The target is a two-component regulator histidine sensor kinase from Caballeronia, possibly a single domain of it.

Target sequence: MMFLFVEDDENVAAAFAELAASLGHRADIARTGGEALQMAGQTRYDTVFMDIGLPDMDGRKLCEYIRCAGASNDACIVAVTGNQDFDAATSVQFDGCLRKPVTASQLTGTIDRC

Starting nanobody, numbered sequentially: QVQLQESGGGLVQPGGSLRLSCAASGFTSIIVMMSWVRQAPGEGREWVSYIVVEWGSTYYDDSVKGRFTIARDNVKNTLYLLMDSLKSDDTAVYYCTTHELLPGSMRHRQVWGQGTQVTVSS

Modelled complex:
């Protein structure tokens, strides 16, 4: 499968890419919401995993924009957070939610629910 | 109800320039995104460029990046597409489209213009 991971921390992004590769998937990395918008507009991703706290925009708004237009407008969009009490309204915006650090079983389970 | 009217299309030679306009009227809710989409004969619709109204963030398809510029005039409620260095592959009907966010919902209403023809031919 083809994933986009939106994360500004290089170490977190690299760990996710290694995890996805170990499961036979390909992951592209966007470090900002602007990069993610450009990449998701051009390439059709099966799933977008995104941190809510991006340096340039709110990840909830990014989710909204990706759903509006571009090649990934029908992608499964999953929030990735270090916060356990994810806002109920935010939970409705996303197709799923993962807590950091992301494990192989969480990633596999999320993909199956998409 | 939002209505969109495109203009500025025409016949140009390769390497030429055009400026498309999309006049928007009848807004009743928040516009989230305004876009240009094109469709060549016998082909599917293709996202050319779009702009996020709140922050001005833009997207350009790789095939037009560096040649096309999207711009919005908030005062006139008009979206523009400045097209430079036109190629025969740019020949298509160009549509303006908007996404409005319904209050209290994650659902968007999409509105389309009728399109304007761009033909690049020697």
């Amino acid at each position: 499968m083809m994933f986009l991971f939106v994360e500004d921390d290089e170490n977190v992004a690299a760990a996710f890419a290694e995890l996805a590769a170990s499961l036979g998937h390909r992951a592209d990395i966007a470090r900002t919401g602007g990069e993610a918008l450009q990449m998701a507009g051009q390439t059709r991703y099966d799933t977008v995993f995104m941190d809510i706290g991006l340096p340039d925009m709110d990840g909830r708004k990014l989710c909204e924009y990706i759903r509006c237009a571009g090649a990934s407008n029908d992608a499964c969009i999953v929030a990735v957070t270090g916060n356990q009490d994810f806002d109920a309204a935010t939970s409705v915006q996303f197709d799923g939610c993962l807590r950091k650090p992301v494990t192989a079983s969480q990633l596999t389970g999320t993909i199956d629910r998409c | 109800q939002v209505q969109l009217q495109e203009s500025g299309g025409g016949l140009v030679q390769p390497g030429g320039s055009l400026r498309l306009s999309c006049a928007a009227s009848g807004f009743t809710s928040i516009i989230v995104m305004m876009s240009w989409v094109r469709q060549a004969p016998g082909e599917g619709r293709e996202w050319v460029s779009y702009i996020v109204v709140e922050w001005g963030s833009t997207y350009y398809d790789d095939s037009v990046k560096g040649r096309f510029t999207i711009a919005r005039d908030n005062v006139k409620n008009t979206l523009y597409l400045l097209m430079d260095s036109l190629k025969s592959d740019d020949t298509a009907v160009y549509y303006c489209t908007t996404h409005e966010l319904l209050p209290g919902s994650m659902r968007h209403r999409q509105v389309w213009g009728q399109g304007t023809q761009v033909t690049v031919s020697s």

All structures here are computer models, and the effects on binding are predicted from them, not measured.

The first variant is S57L in the binder's CDR2, where Ser57 only grazes the target's Leu37 and Met57. Modelled in complex with the target, it is seemingly a stronger binder, and it becomes the working design. The leucine settles against Leu37, probably covering hydrophobic surface that serine is too small and polar to use.

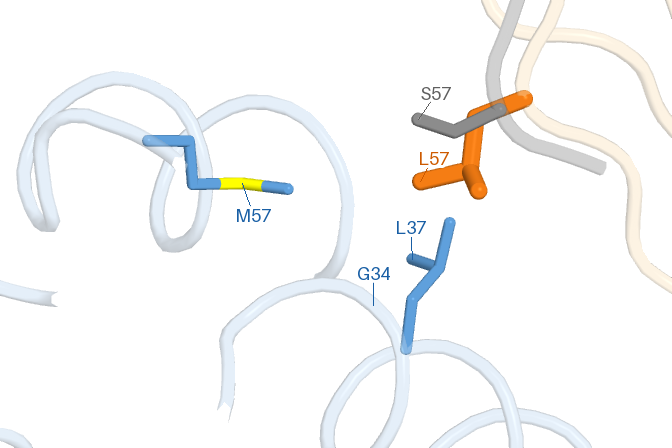
S57L, with the old side chain in gray, the new one in orange, and target residues Gly34, Leu37 and Met57 in blue. Each close-up shows one of several predicted models, with close polar atoms joined by dashes; the description keeps to bonds found in a majority of the models.

Y50H/H99M changes two loops. Tyr50 in CDR2 lies against the target's Leu37, Ala69 and Gly70, while His99 in CDR3 touches target Cys68 and hydrogen-bonds to its backbone. With both swaps, the binder is expected to bind far less avidly. The model finds no reliable placement for it, and this variant cannot separate the two effects.

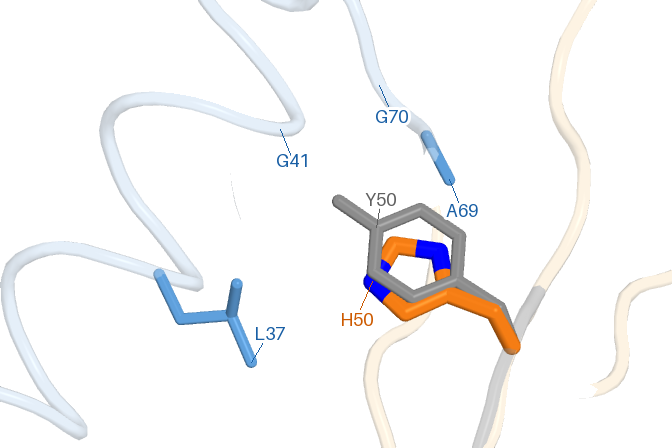
Y50H laid onto the earlier design's pose, near target Leu37, Gly41, Ala69 and Gly70.

Y50I replaces only the tyrosine covering target Leu37, Ala69 and Gly70. This variant falls far short of the working design in predicted binding. Its position on the target is uncertain, suggesting that a branched hydrophobic side chain cannot stand in for the broad ring.

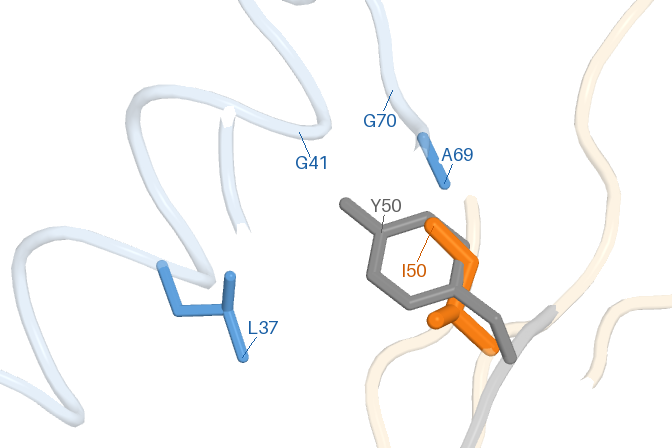
Y50I overlaid on the earlier pose, with target Leu37, Gly41, Ala69 and Gly70.

V52L/M106F alters CDR2's Val52, which rests on target Tyr65, and CDR3's Met106, which in the working design meets target Ala89 and Val92. The pair shifts predicted binding sharply for the worse. No dependable complex emerges, so contacts cannot show which swap is responsible.

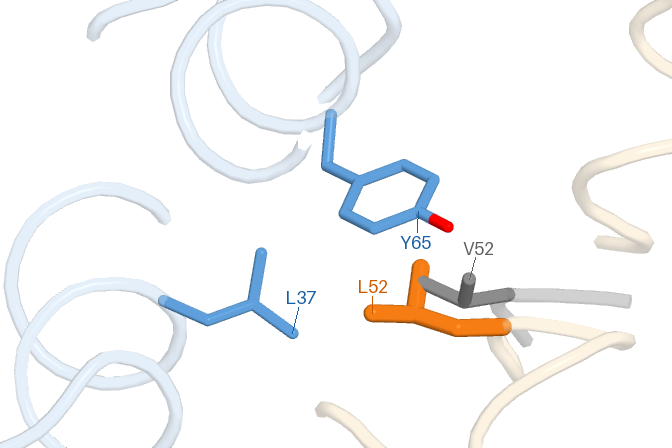
V52L beside target Leu37 and Tyr65.

V52F puts an aromatic ring where the valine meets target Tyr65. The modelled variant appears to be a much weaker binder. Phe52 reaches target Leu37, Tyr65 and Cys68, but its neighbours rearrange. Binder Met33 trades target Tyr65 for Ala69, binder Leu57 picks up target Met57 and Tyr65, and binder Tyr50 loses target Leu37. Both larger residues tried at position 52 appear in poor variants, so space there is probably tight.

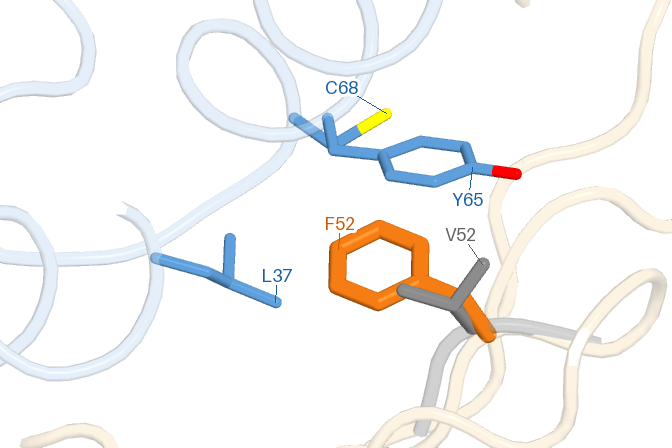
V52F among target Leu37, Tyr65 and Cys68.

Y59L removes another CDR2 tyrosine. Tyr59 lies along the target's Gln38, Gly41 and Gln42, hydrogen-bonding to Gln42 and the backbone of Gly41. With leucine here, the prediction is for far less avid binding. There is no trustworthy complex to inspect, but a leucine side chain cannot make those hydrogen bonds.

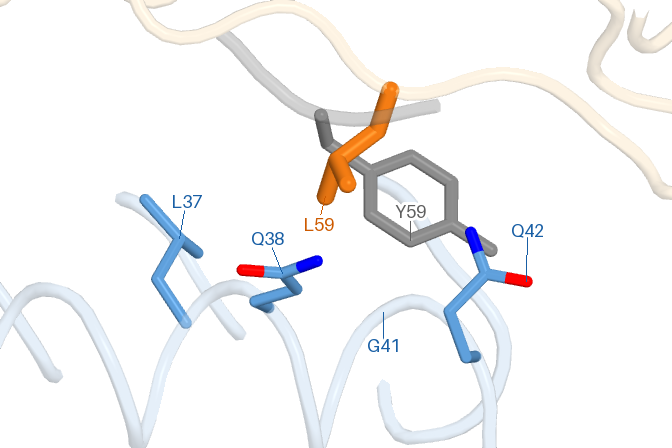
Y59L facing target Leu37, Gln38, Gly41 and Gln42.

Y59S keeps a hydroxyl but drops the ring that spans target Gln38, Gly41 and Gln42. In the prediction, it badly underperforms the working design. The binder cannot be placed with confidence, perhaps because serine is too short to reach the tyrosine's partners.

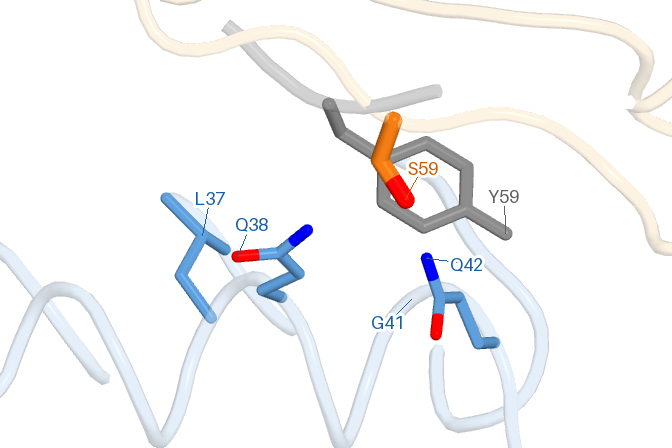
Y59S with target Leu37, Gln38, Gly41 and Gln42.

L57K introduces a charge where the binder's leucine leans on target Leu37. Placed in the working design, it causes a large unfavorable shift in computed binding. The binding arrangement becomes uncertain, plausibly because lysine's charged tip is costly to bury against a hydrophobic patch.

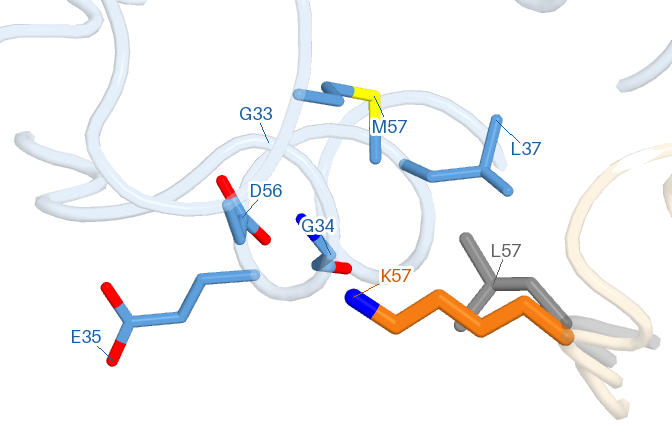
L57K laid onto the earlier pose, near target residues including Gly34, Leu37 and Met57.

Y50S shrinks the side chain lying over target Leu37, Ala69 and Gly70. As modelled, this looks like a far weaker binder. It has no well-defined fit, and serine would presumably leave most of that surface uncovered.

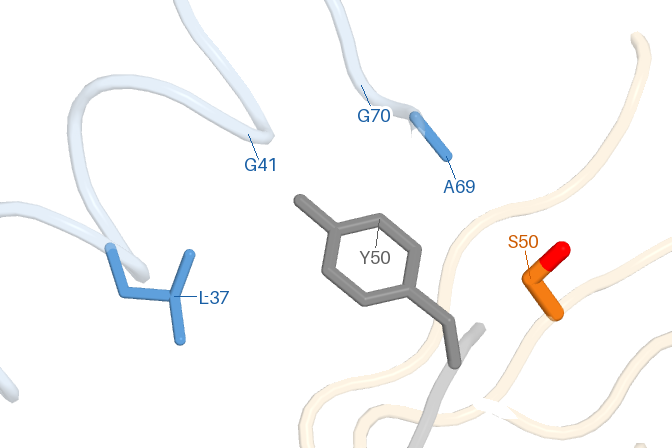
Y50S beside target Leu37, Gly41, Ala69 and Gly70.

Y50M offers a long, flexible side chain in place of the ring against target Leu37, Ala69 and Gly70. The binder is predicted to hold the target much less tightly. Again no convincing complex forms, hinting that the ring's shape or hydroxyl matters beyond simple hydrophobicity.

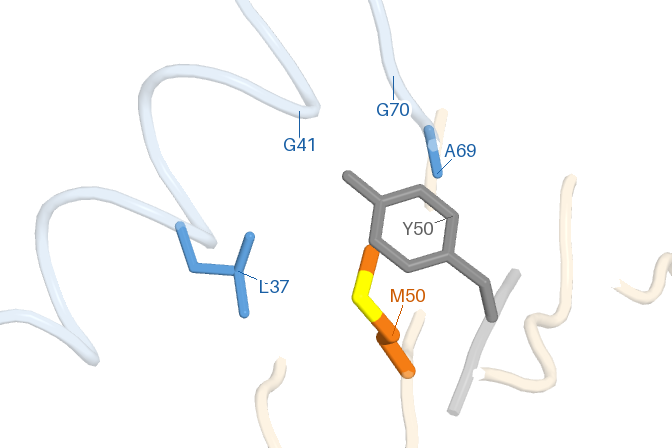
Y50M near target Leu37, Gly41, Ala69 and Gly70.

Y59T substitutes a small, branched alcohol for the tyrosine bonded to target Gly41 and Gln42. It trails the working design by a wide margin in computed binding. The placement is unreliable, and threonine, like serine, probably lacks the reach.

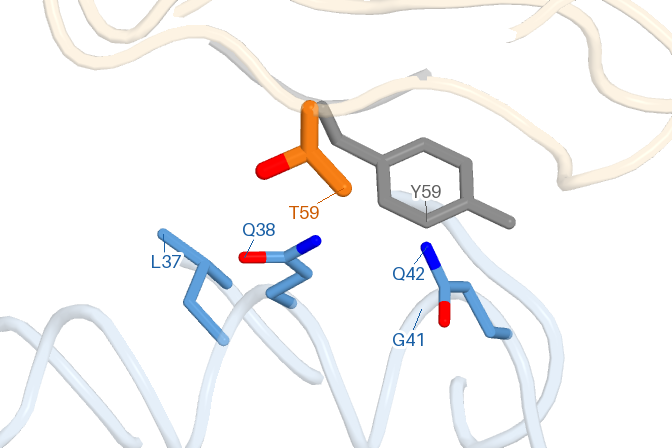
Y59T opposite target Leu37, Gln38, Gly41 and Gln42.

Y59H keeps an aromatic, hydrogen-bonding residue where tyrosine meets target Gln38, Gly41 and Gln42. The swap moves predicted binding steeply downward. The model cannot settle on a complex, perhaps because the smaller ring holds its polar atoms in different places.

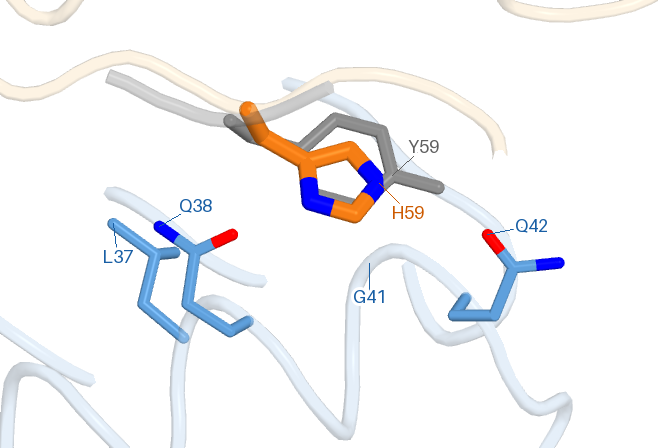
Y59H alongside target Leu37, Gln38, Gly41 and Gln42.

I31V/W55D trims CDR1's Ile31, which has no consistent contact with the target, and replaces CDR2's Trp55, which rests against target Tyr65 and hydrogen-bonds to it. The modelled variant is seemingly a stronger binder, and both swaps join the working design. Val31 still has no regular partner, and Asp55 merely brushes Tyr65. The contacts do not explain the gain, and neither swap can be credited alone.

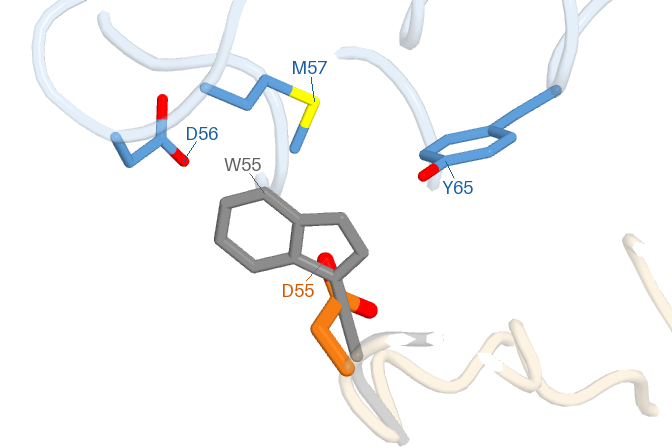
W55D near target Asp56, Met57 and Tyr65.

Y50M returns in this updated background, where Tyr50 still covers target Leu37, Ala69 and Gly70. With methionine, the binder is again expected to bind far less avidly. Its placement remains doubtful, so the swaps at positions 31 and 55 apparently do not relieve the dependence on tyrosine.

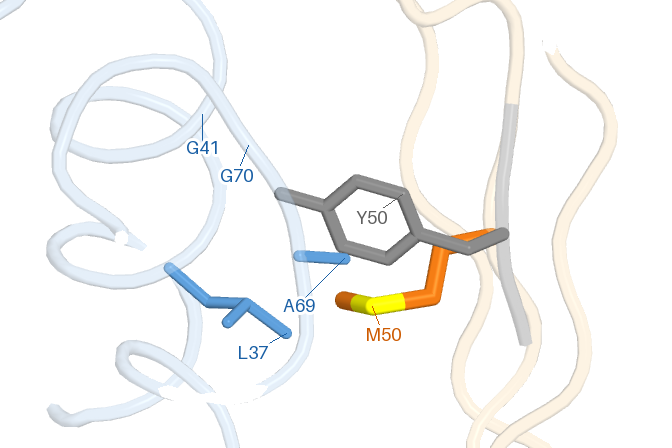
Y50M superimposed on the earlier design's pose, with target Leu37, Gly41, Ala69 and Gly70.

L101R changes a CDR3 leucine that makes no lasting contact with the target. This variant outperforms the working design in predicted binding and takes its place. Arg101 forms a salt bridge with target Glu64. Elsewhere, binder Asp61 gains a hydrogen bond to target Gln42, and binder Tyr59 gains one to that residue's backbone. The likely benefit is that a long, positive side chain lets an idle position reach an acidic partner.

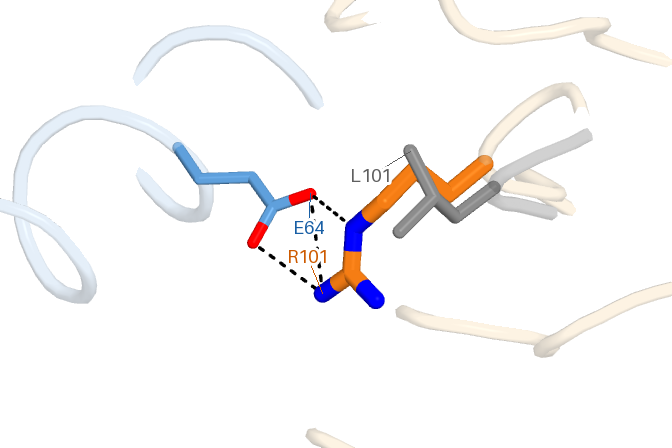
L101R with target Glu64.

D55R reverses the charge of the CDR2 aspartate that skims target Tyr65. It shifts computed binding unfavorably and is not kept. Arg55 lies against Tyr65 and hydrogen-bonds to the backbone of target Asp56. However, binder Val32 and His108 lose touch with target Cys68, and binder Arg101 ends up near the target's positive Lys61. Those costs may outweigh the local gains.

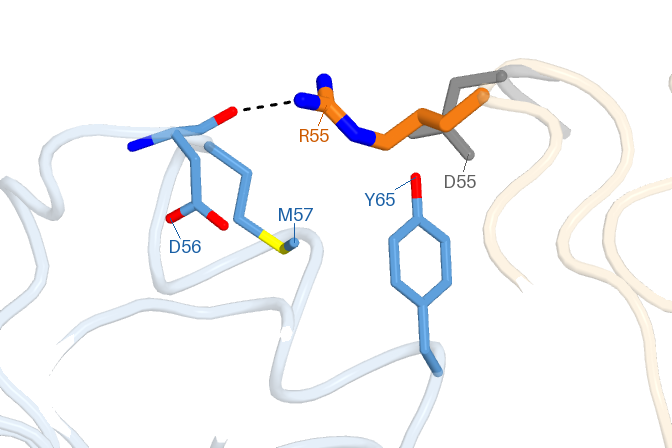
D55R beside target Asp56, Met57 and Tyr65.

M33V/R101S shortens CDR1's Met33, which touches target Tyr65 and Cys68, and removes the arginine paired with target Glu64. In the model, this is apparently a weaker binder, so the working design stands. Val33 keeps only the Cys68 contact, and Ser101 has no stable partner. Either loss could contribute.

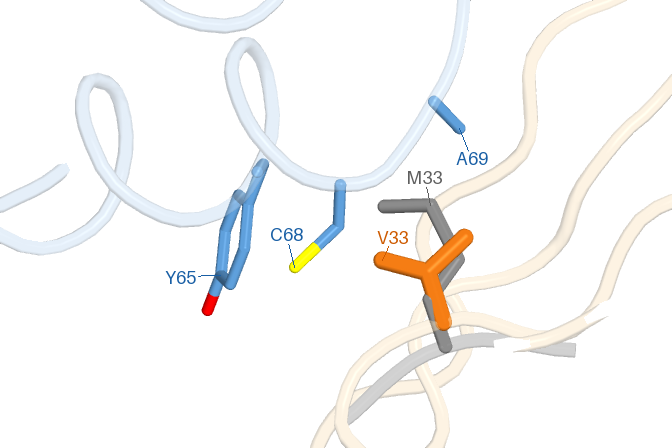
M33V near target Tyr65, Cys68 and Ala69.

Y59L comes up again, now that Tyr59 bonds to the backbone of target Gln42 on top of its earlier contacts. With leucine, the binder is predicted to bind much less avidly. Leu59 touches target Leu37 and Gln38, but the tyrosine's hydrogen bonds are gone. The binder's framework Trp47 leaves target Ala69 and Gly70 for Gln42, while binder Met33 gains target Leu37 and binder His99 gains target Ala69. This reshuffling suggests that Tyr59 helps hold the wider interface in register.

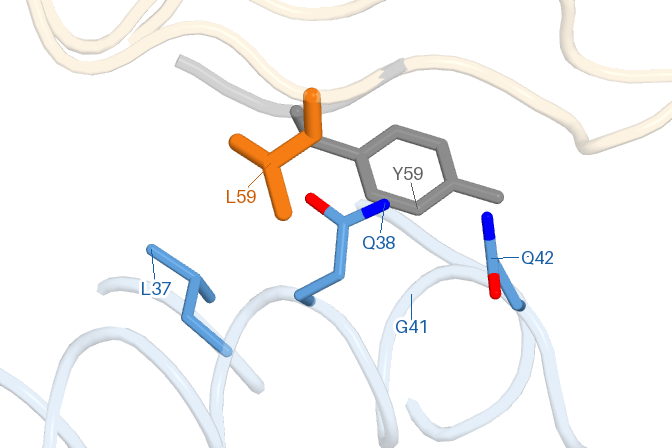
Y59L next to target Leu37, Gln38, Gly41 and Gln42.

The best design of the series carries I31V/W55D/S57L/L101R. It ranks far above the start in predicted binding, and its interface is modelled with confidence.

Final sequence: QVQLQESGGGLVQPGGSLRLSCAASGFTSIVVMMSWVRQAPGEGREWVSYIVVEDGLTYYDDSVKGRFTIARDNVKNTLYLLMDSLKSDDTAVYYCTTHERLPGSMRHRQVWGQGTQVTVSS

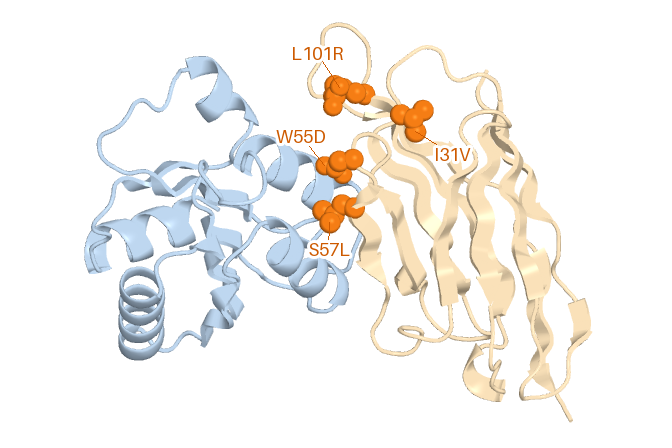
The final complex, with the target in pale blue, the binder in pale orange, and side chains that differ from the start as orange spheres.

Against this target, the predictions favor a binder anchored by two CDR2 tyrosines. Tyr50 covers target Leu37 and the loop at Ala69 and Gly70, while Tyr59 lies along the target helix bearing Gln38, Gly41 and Gln42 and hydrogen-bonds to it. Every replacement tried for either, whether polar, aliphatic or histidine, fares far worse.

Around these anchors, the models prefer a hydrophobic leucine at binder position 57 against target Leu37, a compact valine at 52 against target Tyr65, and an arginine at 101 to pair with target Glu64. Binder Met33 and His99, both on target Cys68, look worth keeping, although neither is changed alone. The swaps to avoid are those that remove either tyrosine, add bulk at 52, or put a positive side chain at 55 or 57. New local contacts appear to be a poor trade when they disturb the rest of the interface.